# Nanobody mutations against a NifU-like protein

The site on this NifU-like protein from Planctomycetota posed a problem of mixed chemistry. Its helices and loops placed aliphatic and aromatic side chains beside glutamates, a glutamine, a lysine and an arginine, so a binder had to cover greasy surface without leaving polar groups buried and unpaired.

Target sequence: MPFSKEEEIYQEHILEHYEDPFHRGECTDATHADEGKNPLCGDKVRIELRVNPDGVIEEAWFEGKGCIISQASASMLLEEIEGKTVEDAKAFTTNQMLDLFGAKLTPNRQKCCLLSWRILQSAVYSPVGGEGGVEQESYSGPHSGEES

Starting nanobody (VHH): QVQLQESGGGLVQAGGSLRLSCTTSGFISILTPNSWFRQAPGEEREFVGAILVFDGRTDYADSVEGRFTISRDNAKNTFYLQMNSLKTEDTAVYYCARAKYLDDMSPDPEDYDVWGQGTQVTVSS

Modelled complex:
Amino acid sequence: MPFSKEEEIYQEHILEHYEDPFHRGECTDATHADEGKNPLCGDKVRIELRVNPDGVIEEAWFEGKGCIISQASASMLLEEIEGKTVEDAKAFTTNQMLDLFGAKLTPNRQKCCLLSWRILQSAVYSPVGGEGGVEQESYSGPHSGEES
Amino acid sequence: QVQLQESGGGLVQAGGSLRLSCTTSGFISILTPNSWFRQAPGEEREFVGAILVFDGRTDYADSVEGRFTISRDNAKNTFYLQMNSLKTEDTAVYYCARAKYLDDMSPDPEDYDVWGQGTQVTVSS
Repeated sequence: MPFSKEEEIYQEHILEHYEDPFHRGECTDATHADEGKNPLCGDKVRIELRVNPDGVIEEAWFEGKGCIISQASASMLLEEIEGKTVEDAKAFTTNQMLDLFGAKLTPNRQKCCLLSWRILQSAVYSPVGGEGGVEQESYSGPHSGEES
Repeated sequence: QVQLQESGGGLVQAGGSLRLSCTTSGFISILTPNSWFRQAPGEEREFVGAILVFDGRTDYADSVEGRFTISRDNAKNTFYLQMNSLKTEDTAVYYCARAKYLDDMSPDPEDYDVWGQGTQVTVSS
């Protein structure tokens, strides 16, 4: 595959997700949610999920502001995991997130790409106010202290 | 295959202005920075400035800030370096370059993978 054609494909994919993102907004009847920021650049992402009793992510929604990398990658991530199980989301790795995004990134820009991934991992353990519908125990530790 | 070609160099008196062009062939990402570097004889290549076309961000070396402006003409696949208030220390070969990485306007020449052949700018006192 020619280098210029591959870069063109990545650009189109990134721009599509930035300009017309997957499920940007609020999630009706969300069962799980979390939010965070990249302290180095101030990008912000909030993720809300509605998980049914079978553990399927029926809908995934995000809000945020920041660079094209953090916002487009959030859109790509949610499109990837909607319809999958919480267990599938927990198994989704940082390398898979970087591969999903596709374009070459410096380590600092990789942190922008992985912001939504970190928030998703935290959200699957963060039930929103109410009983039932959530199979996870309470969130017991900071993810920032451990690397995947 | 992407290729870069600089033009517009020449001899100019101190205090004058000059505009360099960088014309590209092949795909130009609006998400990957394009930069200008310069090299005086016996010195390493020095970052001059960069533009990210997507959102219009620019960055400039302290030595040229306020005097130089980078811009793009989307219709012509061309980047420009407008140089004003030129000084004799601006004398150098000027290169345009394309960054390896998305969204990162690095001052390090090692982070660039496509280079033009360069155009000479000579500022006389």

All structures were computed, as was each verdict on whether binding rose, fell or held, and nothing was measured. Each mutant was made from the working design, the best so far, and compared with it. Residues are numbered sequentially along each chain, not by an antibody scheme.

## I28T

The predicted effect of I28T was neutral, and the mutation was not kept. Ile28 in CDR1 only grazed the target's Gln11, and threonine did the same. With so little contact, a smaller, more polar side chain probably had little to gain or lose.

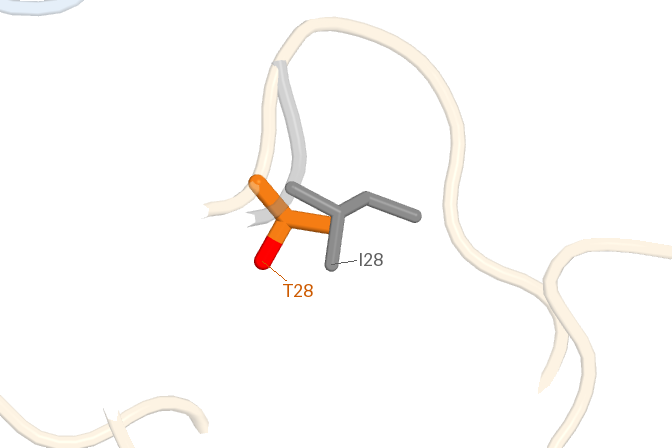
I28T is shown with the old side chain in gray and the new in orange, with no target residue (blue in other close-ups) near enough to be drawn. In every panel, a dashed line is a polar contact in that particular model; a bond that most other predictions lack is treated as absent in the text.

## F54V

The F54V mutant was expected to be a much weaker binder and was dropped. Phe54 in CDR2 had rested against the target's Leu15, Tyr18 and Ile68, a hydrophobic patch on the helices. With valine, the complex could not be modelled reliably. The short, branched side chain probably could not span the surface that the ring had covered.

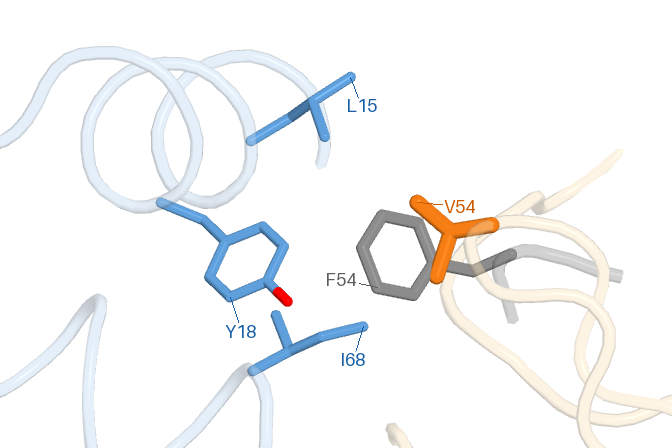
F54V is shown with the target's Leu15, Tyr18 and Ile68.

## D104T

D104T left predicted binding about the same, so aspartate stayed. Asp104 in CDR3 had both touched and hydrogen-bonded to the target's Thr106. Threonine kept the packing without the bond, which suggested that this bond contributed little in the starting design.

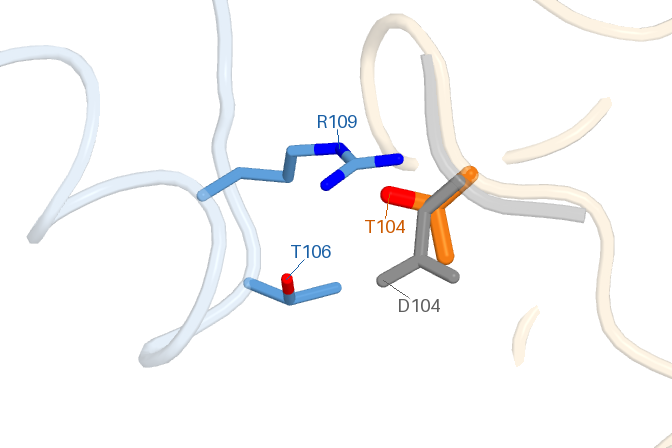
D104T is shown with the target's Thr106 and Arg109.

## L31I + R98G

L31I + R98G was far inferior by the score, and neither mutation was kept. Leu31 in CDR1 had lain against the target's Gln11, Ile14, Leu15 and Ile68, while Arg98 in CDR3 formed a salt bridge with the target's Glu7. The mutant had no dependable binding orientation. Isoleucine branches closer to the backbone and may have fitted poorly, while glycine removed the charge and may have loosened CDR3. Their effects could not be separated.

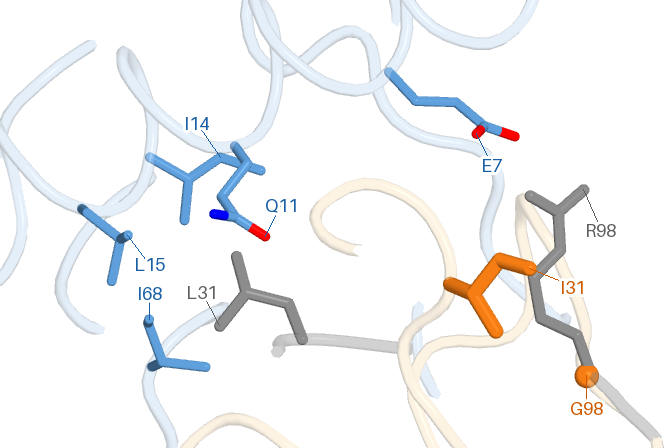
L31I + R98G is laid onto the earlier design's pose, with the target's Glu7, Gln11, Ile14, Leu15 and Ile68.

## S29N + D108R

S29N + D108R had a positive predicted effect and became the working design. In CDR1, Ser29 had hydrogen-bonded to the target's Gln11, whereas the longer asparagine bonded to its Tyr10. Position 108 in CDR3 made no lasting target contact as either aspartate or arginine. The binder's Leu31 and Asp103 also lost their packing against the target's Ile68 and Ile69, respectively. The new hydrogen bond may have helped, as may extra positive charge near an acidic target, but neither mutation was tested alone.

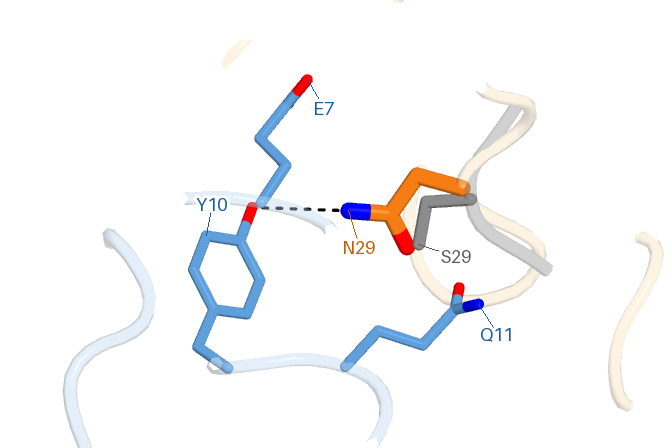
S29N is shown with the target's Glu7, Tyr10 and Gln11.

## F27G

With F27G, the nanobody was expected to be a weaker binder, so phenylalanine stayed. This CDR1 ring had covered the target's Glu7, Glu8 and Gln11, whose methylene groups offer a packing surface despite their polar tips. Glycine held no steady contact, and the bond from the binder's Asn29 to the target's Tyr10 also disappeared. New packing by the binder's Ile30 and Asp103 apparently did not compensate.

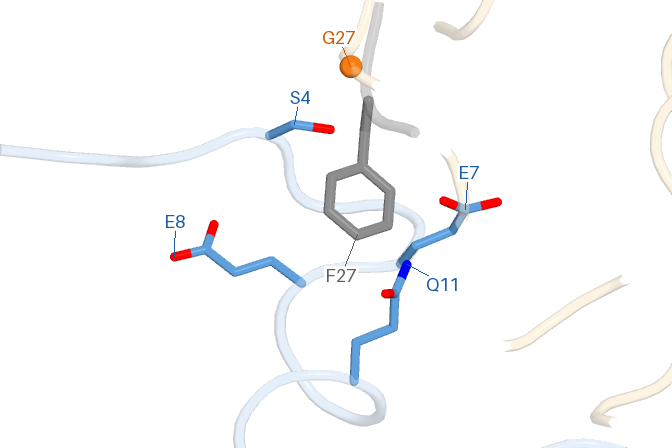
F27G is shown with the target's Ser4, Glu7, Glu8 and Gln11.

## D103Y

D103Y was superior by the score and was carried forward. Asp103 in CDR3 had made a salt bridge and a backbone hydrogen bond with the target's Arg109. Tyrosine instead lay against the target's Cys67, Ile68, Ile69 and Arg109, and the binder's Asp104 took over the salt bridge. The binder's Leu102 gained contact with the target's Phe101, and its Arg57 no longer sat near the like charge of Arg109. An uncharged residue probably suited the two isoleucines better, especially with a neighbour supplying the charge pair.

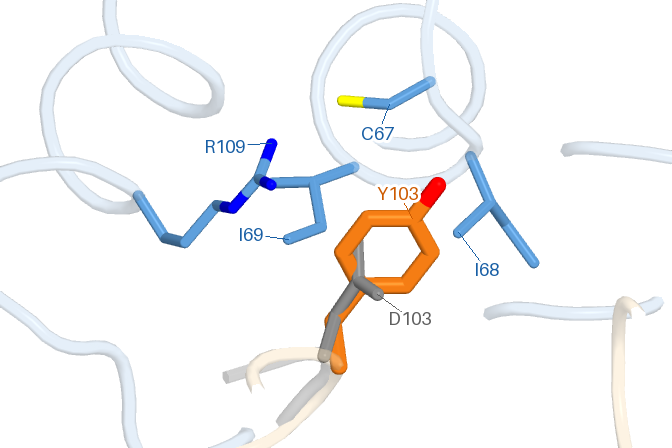
D103Y is shown with the target's Cys67, Ile68, Ile69 and Arg109.

## D104Y

The predicted effect of D104Y was negative, and it was set aside. Asp104 had been hydrogen-bonded to the target's Thr106 and paired with its Arg109, but tyrosine merely leaned on Thr106. The binder's Arg57 again approached Arg109, and its Tyr103 lost the target's Cys67. Losing the salt bridge was a plausible cause, since threonine had been tolerated here before Asp104 took on that role. The bulk of the ring may also have mattered.

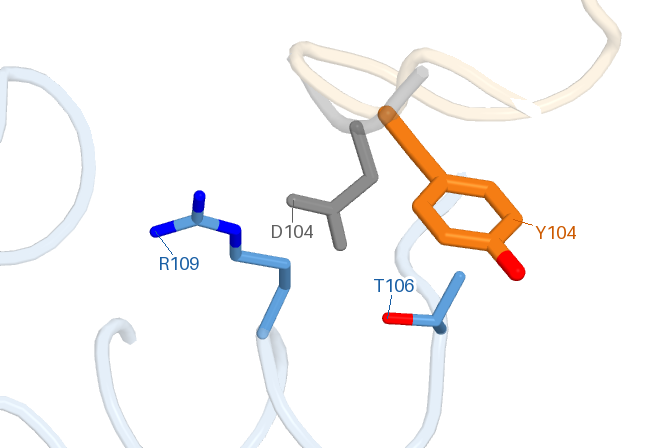
D104Y is shown with the target's Thr106 and Arg109.

## T32V

The T32V mutant was expected to be a stronger binder and became the working design. Thr32 in CDR1 had no persistent target contact, and valine, which has a methyl in place of the hydroxyl, just brushed the target's Tyr10. The binder's Leu31 meanwhile lost its packing on the target's Leu15. A more hydrophobic residue may have suited the position, but the contacts did not explain the gain.

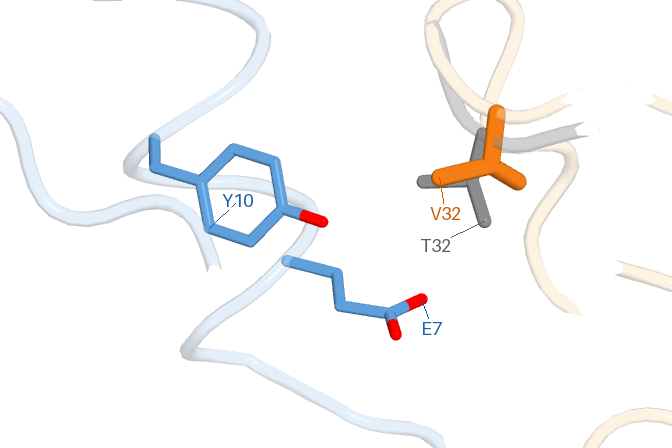
T32V is shown with the target's Glu7 and Tyr10.

## N29T

By the score, N29T was inferior, and asparagine was retained. The hydrogen bond from Asn29 to the target's Tyr10 gave way to a faint contact between threonine and the target's Gln11. The binder's Leu31 gained a backbone bond to Gln11 and packing on the target's Leu15, apparently too little to make up the loss. Threonine, like the original serine, may have been too short to reach Tyr10.

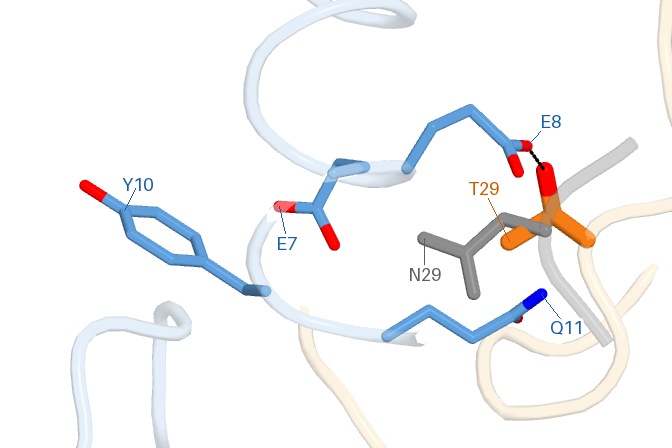
N29T is shown with the target's Glu7, Glu8, Tyr10 and Gln11.

## V32W

For V32W the predicted effect was positive, and tryptophan entered the working design. Where valine had only skimmed the target's Tyr10, the indole packed against its Phe3, Glu7 and Gln11. CDR1 also engaged Gln11 more fully, through new backbone hydrogen bonds from Ile28 and Leu31 and packing by Ile30. The broad ring and better-seated loop probably outweighed the loss of the bond between the binder's Asn29 and the target's Tyr10.

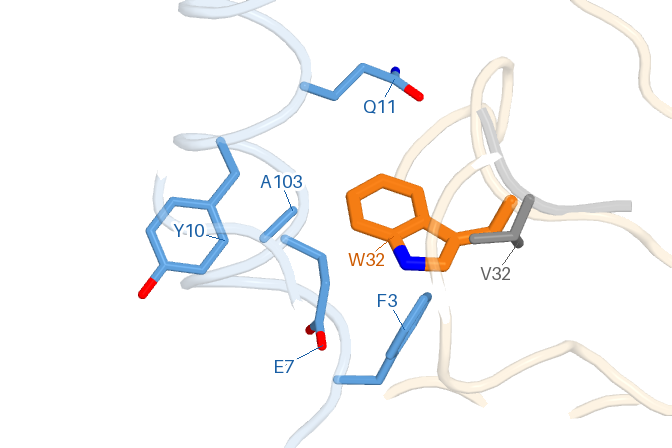
V32W is shown with the target's Phe3, Glu7, Tyr10, Gln11 and Ala103.

## F54I + Y101A

F54I + Y101A was expected to be a weaker binder and was not kept. Isoleucine in CDR2 lost the target's Tyr18 and scarcely reached its Leu15 and Ile68. In CDR3, Tyr101 had stretched along the target's Lys104, Leu105 and Thr106, of which alanine retained only Leu105. The binder's Leu102 also lost the target's Ile14 and Phe101. Each mutation removed a ring and thinned the packing, so either could have been responsible.

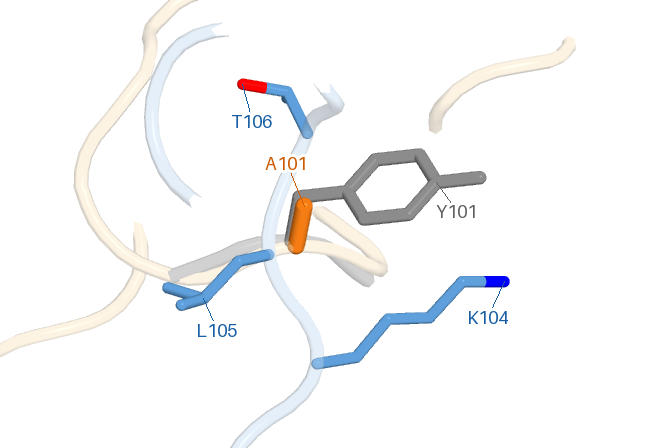
Y101A is shown with the target's Lys104, Leu105 and Thr106.

## Y101S

Y101S had a strongly negative predicted effect and was discarded. The nanobody shifted on the target, and serine met the target's Pro39 instead of its Lys104 to Thr106 loop. The binder's Phe27, Ile30 and Leu102 each lost packing as well, suggesting that Tyr101 helped set the orientation of the whole interface. The contacts did not establish why the double mutant with alanine here had suffered less.

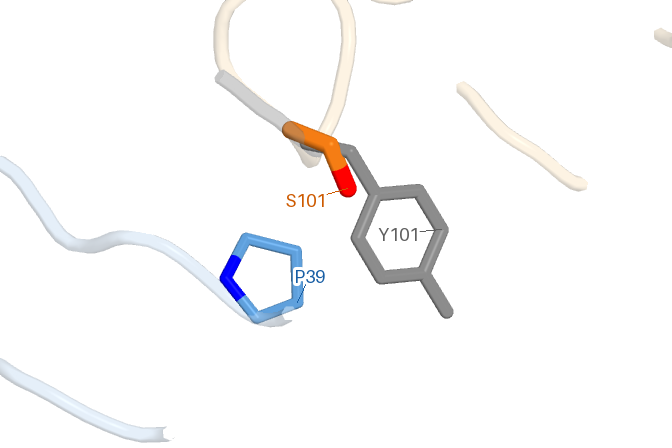
Y101S is shown with the target's Pro39, with the old binder laid onto the new pose.

## F27N + L102Y

The F27N + L102Y mutant was far inferior by the score, leaving the working design unchanged. Phe27 had covered the target's Phe3, Glu7, Glu8 and Gln11, whereas asparagine made only a glancing contact with Phe3. The backbone bonds from the binder's Ile28 and Leu31 to Gln11 were lost too. In CDR3, Tyr102 kept leucine's contacts with the target's Ile14, Ile69, Phe101, Ala103 and Leu105, and its backbone bond to the target's Lys104. The visible losses lay in CDR1, but a cost from placing a larger, more polar residue in that hydrophobic pocket could not be excluded.

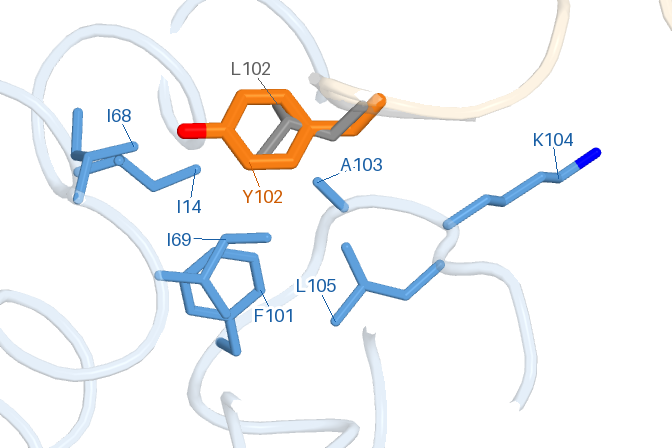
L102Y is shown with the target's Ile14, Ile68, Ile69, Phe101, Ala103, Lys104 and Leu105.

## Y103Q

Y103Q was about level by the score, and tyrosine stayed. Glutamine still packed against the target's Ile68 and Ile69, though no longer against its Cys67 or Arg109, and the binder's Arg57 again lay near Arg109. The earlier gain at this position therefore probably owed more to replacing aspartate with a neutral side chain that reached the isoleucines than to the ring itself.

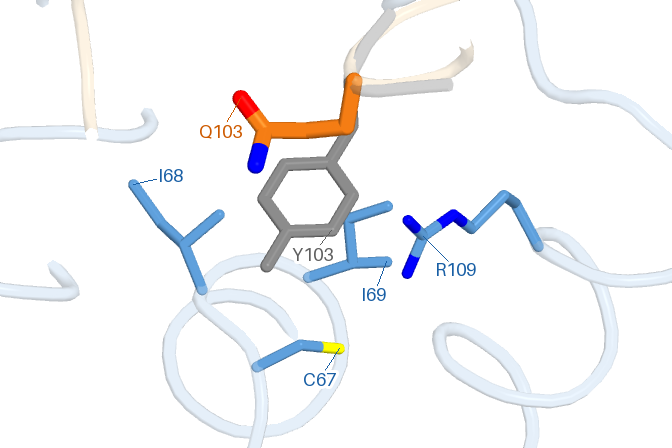
Y103Q is shown with the target's Cys67, Ile68, Ile69 and Arg109.

## S29N + T32W + D103Y + D108R

The best design of the series combined these mutations. It was expected to be a much stronger binder than the starting nanobody, and its interface was modelled with confidence.

Final sequence: QVQLQESGGGLVQAGGSLRLSCTTSGFINILWPNSWFRQAPGEEREFVGAILVFDGRTDYADSVEGRFTISRDNAKNTFYLQMNSLKTEDTAVYYCARAKYLYDMSPRPEDYDVWGQGTQVTVSS

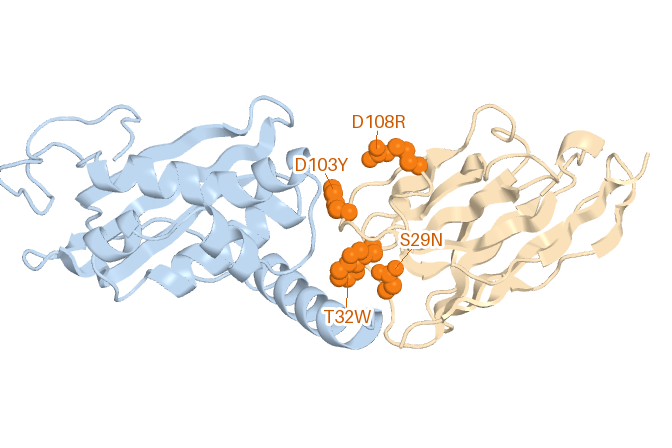
The final complex is shown with the target in pale blue, the binder in pale orange and the side chains that differ from the start as orange spheres.

## What the predictions favored

In CDR1, the predictions favored large aromatics, Phe27 and Trp32, against the target's helix from Phe3 to Gln11, with Leu31 packed alongside and the loop backbone hydrogen-bonded to Gln11. Asparagine was preferred to threonine at binder position 29, although that comparison preceded Trp32. In CDR2, Phe54 was the best cover tried for the target's Leu15, Tyr18 and Ile68.

In CDR3, the favored arrangement placed Tyr101 along the target's Lys104 to Thr106 loop and Leu102 in the adjoining hydrophobic pocket. A neutral tyrosine or glutamine at position 103 covered the target's Ile68 and Ile69, while the binder's Asp104 paired with the target's Arg109.

The predictions argued against small replacements for the binder's rings at 27, 54 and 101, and against tyrosine in place of the charge-paired Asp104. Its Leu31, Arg98 and Leu102 were changed only in double mutants, so keeping them was the cautious choice, with their individual contributions unresolved.